Student: The target is an HTH tetR-type domain-containing protein from Lactobacillaceae.

Target sequence: MNSRVIRTKHALRSTLFLLLETTSIEHISVSALCRTAHVTRKTFYTHYDTVVDVFEDFQEDTAMAVQAALERGTMNADRLLTTFDQILMVNFAAFRYLCLQTPEPQLVTDLKNMLFETFSDQLVAGTPTGPQQLILHSTADTVVNSYIYWFRNPDTLTYQDVVATNTTLLNATSSCL

Starting binder sequence: MTEKQSELMKRIIAAMAKRFGVEIDTEGYTPEEEYEQLKEKLPPDDSEVRAALILFKIFMYLF

Folding the sequences together gives this model.
Amino acid sequence: MNSRVIRTKHALRSTLFLLLETTSIEHISVSALCRTAHVTRKTFYTHYDTVVDVFEDFQEDTAMAVQAALERGTMNADRLLTTFDQILMVNFAAFRYLCLQTPEPQLVTDLKNMLFETFSDQLVAGTPTGPQQLILHSTADTVVNSYIYWFRNPDTLTYQDVVATNTTLLNATSSCL
Amino acid sequence: MTEKQSELMKRIIAAMAKRFGVEIDTEGYTPEEEYEQLKEKLPPDDSEVRAALILFKIFMYLF
């Protein structure tokens, strides 16, 4: 029961973000969203009134994840990274849409800076030296760019492939600090 | 910004205020005004504060 509802909501959300790549939200009809998501209009109206409601449900789920992270434990670099991974896993289509906008959005830069701060806290005691800062920035950029590559090439590798590869790269980089 | 979006922003701001033991005025204030109160009262060099503000900034891209 809950798993079927979750799959239906996930299908509608993922399809919405796919359609948003080429069409503004005010031009996406319930009929088009349902047809593309392979969900009946009857099932849609069980959960939502409008297409905008699907987008707002995504915003609410994300707010709940951020609130939970703020309420649990120490908010340090490890927790920041874990929280971001949880948000990304639930909302892949949304992050793909947001990150692949033209021109490249400030969000991509902010994600790189987030990872730089996380890696600095995890891998270097105190203030990193100039060379250490260069290594940490390059590593953060590489990790984000690997996700961007995957977003553009989603059929060529899995999420698990991206994570495993980035883990290998991060381990190799940490030995240089 | 819709009324629901405003409520979601205020929820995150309240969670941050609670986490860091900061009191802010909420009645009659917009999310932006509540956030400015919060920022003024948070220590900017605290690593936990910085992490929380980063999460909020990323969250804002969804609006």

Tutor: All structures and outcomes here are computed rather than measured, with each effect inferred by comparing predicted interfaces.

Student: For the first step, can I order M16L without worrying about losing binding?

Tutor: Yes, predicted binding holds about steady. In the binder's first helix, either methionine or leucine rests against target L70, so both seem to supply enough nonpolar surface. The parent sequence keeps M16.

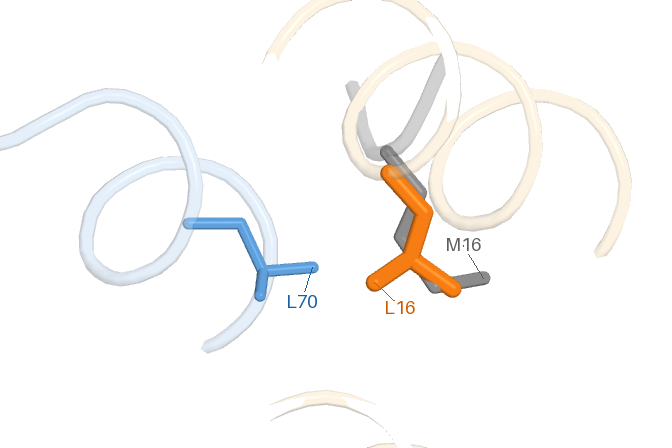
M16L beside target L70, with the old side chain gray, the new one orange and target residues blue. In every panel, a dashed line is a polar contact in that particular model; the discussion ignores those that don't recur across predictions.

Student: Tell me whether L8Q, R11K and R50W together affect binding.

Tutor: They seem to: predicted binding weakens sharply. In the parent sequence, binder L8 lies against target Q59, E60 and A63, while R11 forms a salt bridge with target E60 and a hydrogen bond with Q67. Binder R50, in the third helix, pairs with target E117. The variant cannot be placed reliably, so it is dropped with no single substitution to blame.

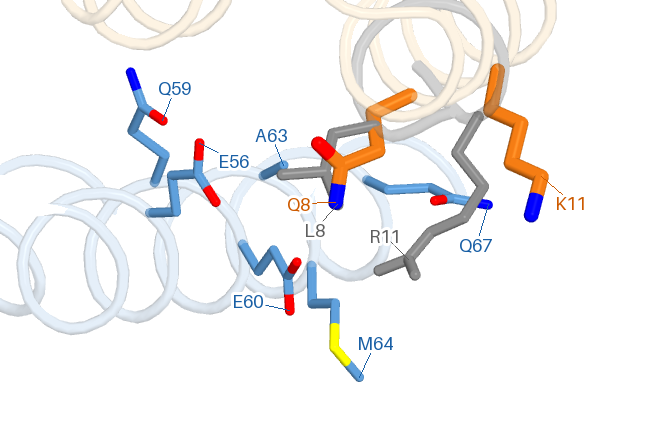
L8Q and R11K near target Q59, E60, A63 and Q67.

Student: What happens to affinity when E48V is introduced?

Tutor: Predicted affinity falls. This third-helix glutamate touches target loop residues T74 and M75, whereas valine reaches only M75, and binder A51 and I54 also lose contacts. A short, branched side chain may fit this loop poorly. E48 stays.

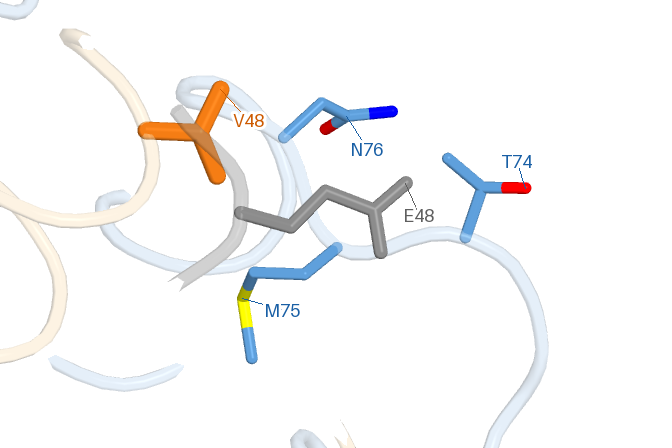
E48V beside target T74, M75 and N76.

Student: What happens when the binder carries Q5E, R50Y and K57E?

Tutor: Modelled binding deteriorates greatly, and no dependable arrangement emerges. Binder Q5 normally hydrogen-bonds to target Q59, while R50 and K57 form salt bridges with target E117 and D110. Removing positive charges and adding negative ones plausibly clashes with this acidic surface, though the effects cannot be separated. None is kept.

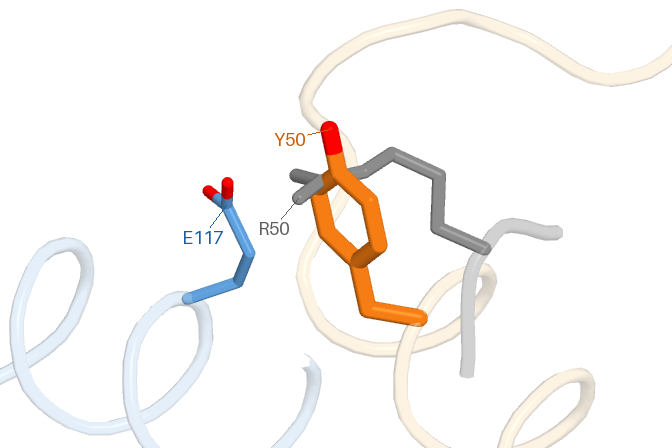
R50Y beside target E117.

Student: Is F59L an improvement over the parent sequence?

Tutor: No, it is predicted to be on par. Leucine covers the same target residues as this third-helix phenylalanine: T62, A63 and V66. The ring therefore looks dispensable, but F59 remains.

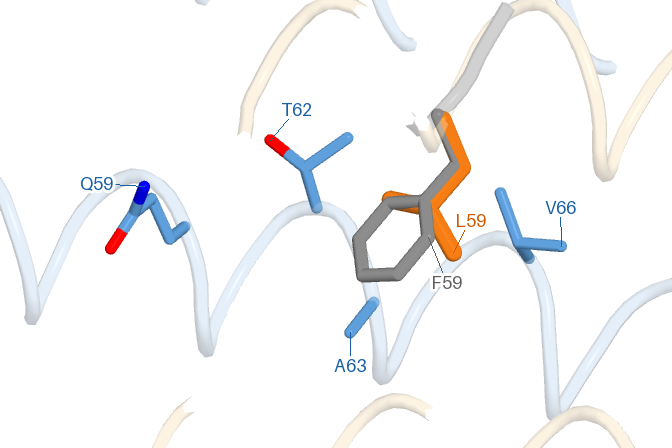
F59L facing target T62, A63 and V66.

Student: Can I order R19Y without risking binding?

Tutor: No, binding is expected to drop. From the first helix, the arginine hydrogen-bonds to the backbone of target L70 and G73. Tyrosine still touches that region but bonds to the backbone of target M75 instead, and binder A15 loses target L70. A flexible, positive donor may suit the original backbone oxygens better, so R19 is retained.

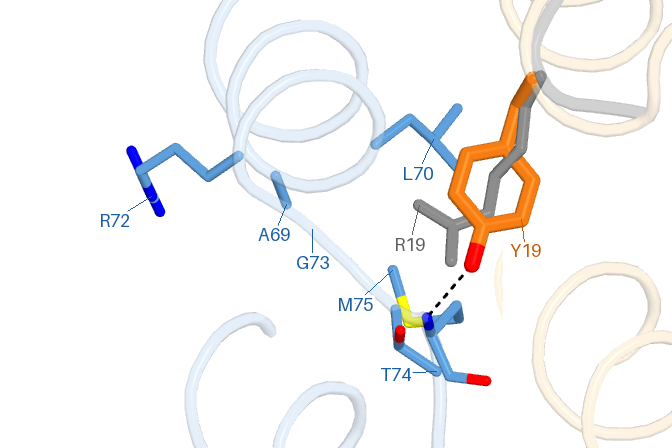
R19Y near target L70, G73, T74 and M75.

Student: Tell me whether I58F affects binding.

Tutor: It doesn't appear to, in the prediction. In the third helix, isoleucine meets target L111 and M114, while phenylalanine reaches target F84, I87, F95 and L107. One hydrophobic patch seems to be traded for another, and I58 stays.

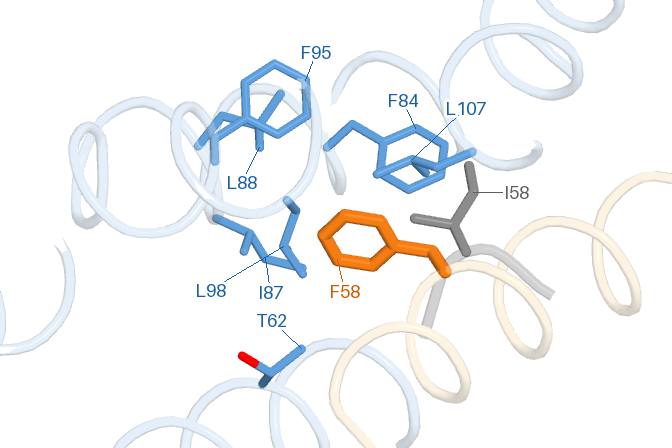
I58F among target F84, I87, F95 and L107.

Student: What does T2V do to affinity?

Tutor: Computed affinity is about unchanged. Valine lacks the hydroxyl of the threonine that hydrogen-bonds to target E56, and it finds no lasting partner, although binder M1 picks up target V52 and F55. The bond at this terminal loop seems expendable or compensated. We keep T2.

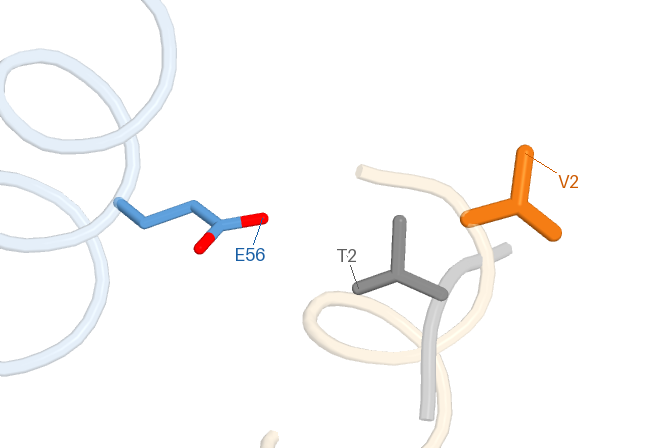
T2V near target E56.

Student: What happens to binding with F59K?

Tutor: Predicted binding deteriorates severely, leaving the binder's position uncertain. The phenylalanine covers target T62, A63 and V66, a largely nonpolar patch that also accepts leucine. Burying a charge there is probably costly, so F59 stays.

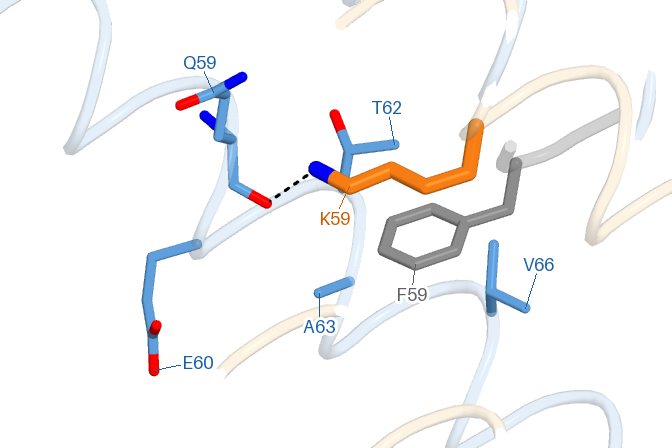
F59K near target T62, A63 and V66.

Student: Is the variant with R19E, L55Y and F63L an improvement?

Tutor: No, it is a predicted step backward. Binder E19 cannot donate the arginine's hydrogen bonds and only grazes target L70. In the third helix, Y55 keeps leucine's contacts with target L80 and T83 but swaps V66 for I87. At the binder's end, L63 touches target Q59, as phenylalanine does, and adds a backbone hydrogen bond. The individual effects are unresolved, and the set is discarded.

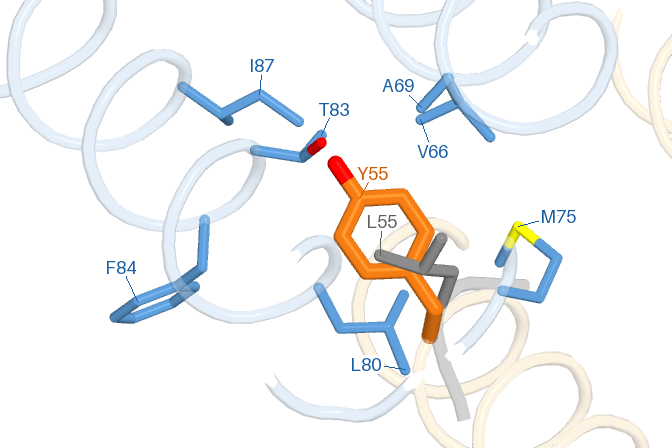
L55Y among target V66, L80, T83 and I87.

Student: Can I safely order R50N, I54V and F59S together?

Tutor: No, the prediction is weaker binding. All three shorten side chains on the third helix. Binder N50 gives up the salt bridge to target E117, V54 keeps target M114 but loses L80, and S59 merely brushes target V66. The thinner interface may explain the drop, and the parent sequence stands.

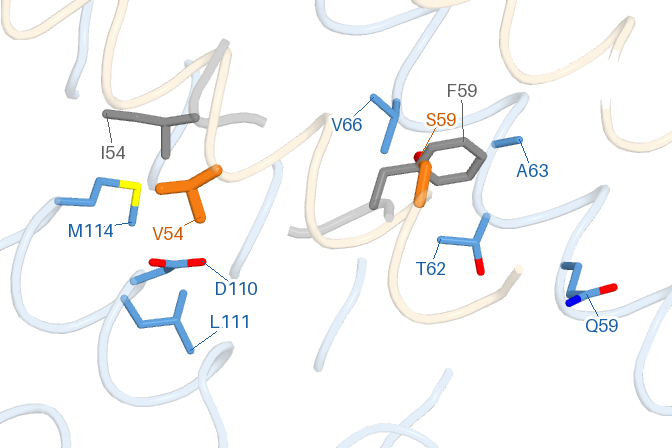
I54V and F59S near target T62, A63, V66 and M114.

Student: Tell me whether L62F affects binding.

Tutor: It seems to: predicted binding improves. Near the end of the third helix, leucine touches target F58 and T62 and makes a backbone hydrogen bond to Q59. Phenylalanine keeps these and extends to target I87, F95 and L98, apparently filling a hydrophobic pocket more completely. L62F joins the parent sequence.

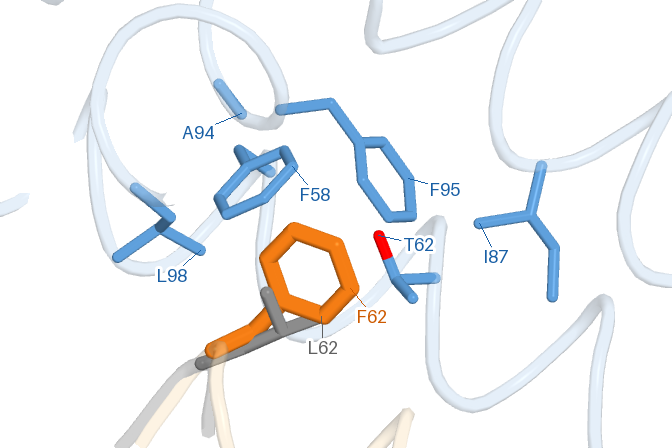
L62F among target F58, T62, I87, F95 and L98.

Student: What happens to affinity with L55Y alone?

Tutor: Predicted affinity falls steeply. Leucine sits against target V66, L80 and T83, while tyrosine exchanges V66 for M75. Binder A15, R19 and E48 also lose contacts with target L70, T74 and M75, respectively. The larger ring and its hydroxyl may disturb the fit along that loop. L55 stays.

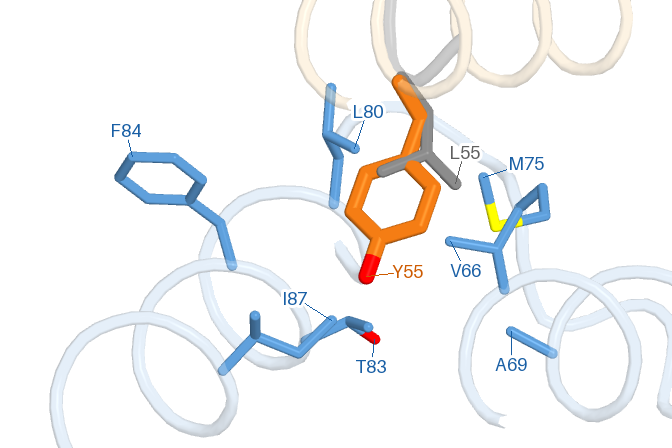
L55Y among target V66, M75, L80 and T83.

Student: What happens when the binder carries R19K, I58V and Y61H?

Tutor: Modelled binding improves. Binder K19 preserves the hydrogen bonds to the backbone of target L70 and G73, though it leaves T74 and M75. Binder V58 keeps target M114 and trades L111 for D110. In the third helix, H61 retains tyrosine's contacts with target Q106 and L107 and its hydrogen bond to D110, but loses the bonds to the target backbone. These contacts don't clearly explain the gain, and all three substitutions are carried forward with shared credit.

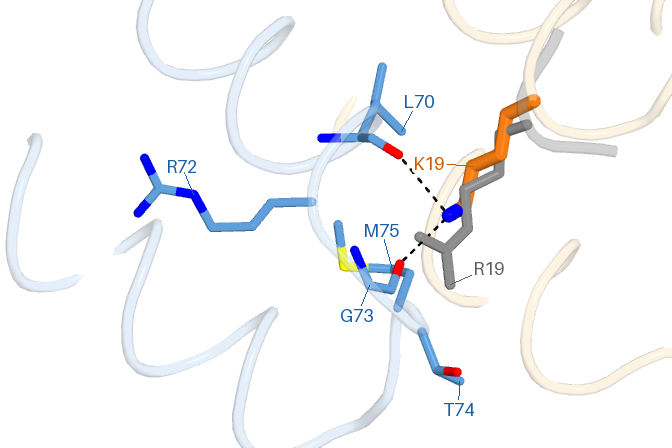
R19K beside target L70, G73, T74 and M75.

Student: Do E48W, H61Y and F63H together improve on the parent sequence?

Tutor: No, they are predicted to be a large setback. Binder W48 loses glutamate's contact with target T74 and its hydrogen bond to the M75 backbone, a bond gained in the previous step. Binder Y61 shifts toward target Y97, L98 and T102, abandoning D110. Binder H63 stays by target Q59, bonding to its backbone, but loses A63. The missing polar links may matter, though no substitution is isolated and none is adopted.

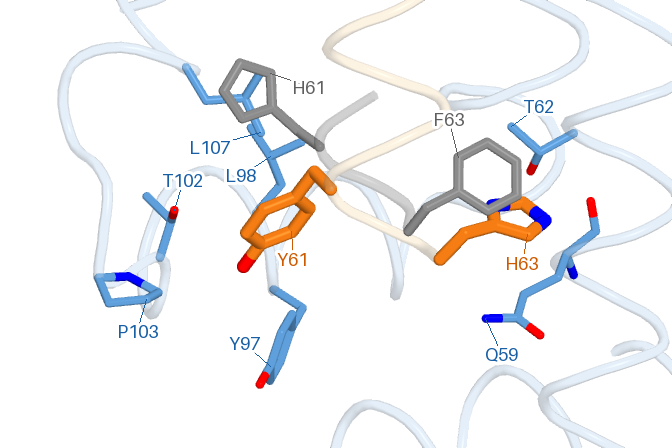
H61Y and F63H near target Q59, Y97, L98, T102 and L107.

Student: Can I order F62L without losing binding?

Tutor: No, expected binding drops sharply. Leucine still meets target F58, T62 and L98 but no longer reaches F95, and binder F59 loses target I87. Together with the earlier L62F result, this suggests the pocket favors the larger aromatic side chain. F62 stays.

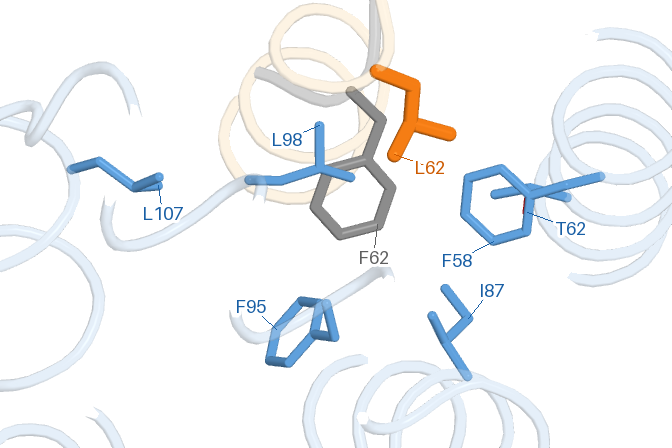
F62L among target F58, T62, F95 and L98.

Student: Tell me whether F63L alone affects binding.

Tutor: It seems to: computed binding strengthens. The terminal phenylalanine lies against target Q59 and A63, whereas leucine just makes a backbone hydrogen bond to Q59, which binder F62 gives up. Binder I12, L55 and F59 gain target Q67, M75 and A63, respectively, although F59 loses I87. The smaller residue may let the helices settle differently. F63L is kept, even though it was part of an unfavorable combination earlier.

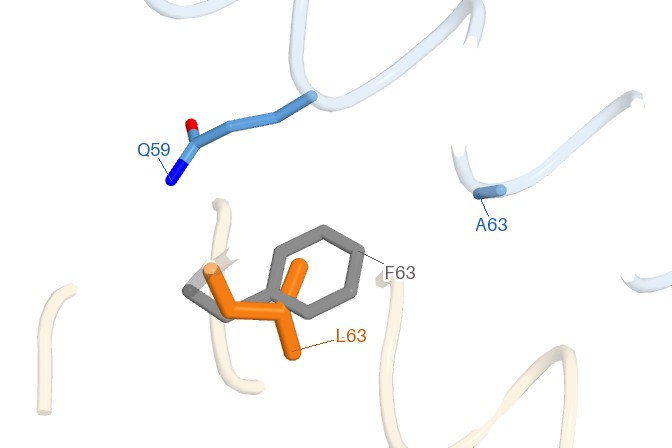
F63L beside target Q59 and A63.

Student: Which design comes out best, and what does this target want from a binder?

Tutor: The best carries R19K, I58V, Y61H, L62F and F63L. It is predicted to bind far better than the start, with a confidently modelled interface.

Final binder sequence: MTEKQSELMKRIIAAMAKKFGVEIDTEGYTPEEEYEQLKEKLPPDDSEVRAALILFKVFMHFL

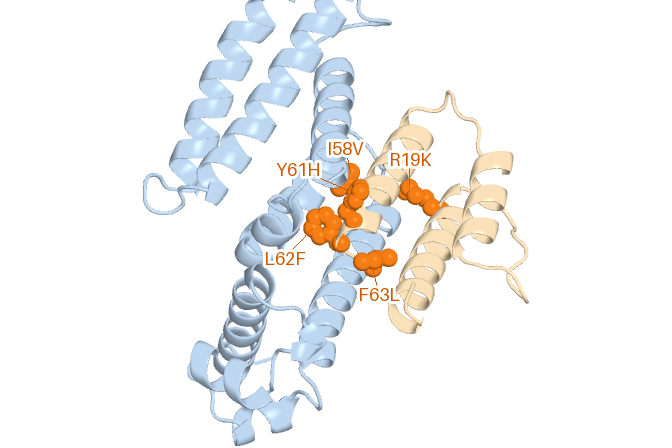
The final complex, with the target pale blue, the binder pale orange and side chains that differ from the start as orange spheres.

Tutor: The predictions favor a hydrophobic core supplied mainly by the binder's third helix. Binder position 62 prefers phenylalanine in the pocket around target F58, F95 and L98, and position 55 prefers leucine against target V66, L80 and T83. Binder position 59 accepts phenylalanine or leucine, position 58 tolerates nonpolar side chains of varied size, and position 63 does better with leucine than phenylalanine. From the first helix, binder L8, I12 and methionine or leucine at 16 cover the target from Q59 to L70.

Around that core, the favored designs have lysine or arginine at binder position 19 for the backbone of target L70 and G73, and glutamate at 48 beside target T74 and M75. Binder K4 and R11 pair with target E60, and binder K57 and H61 with target D110, though these are never tested singly.

The predictions argue against lysine at binder position 59, tyrosine at 19 or 55, valine at 48 and leucine at 62. Less certainly, they also discourage combinations that shrink the core or strip positive charge from opposite the target's acidic residues.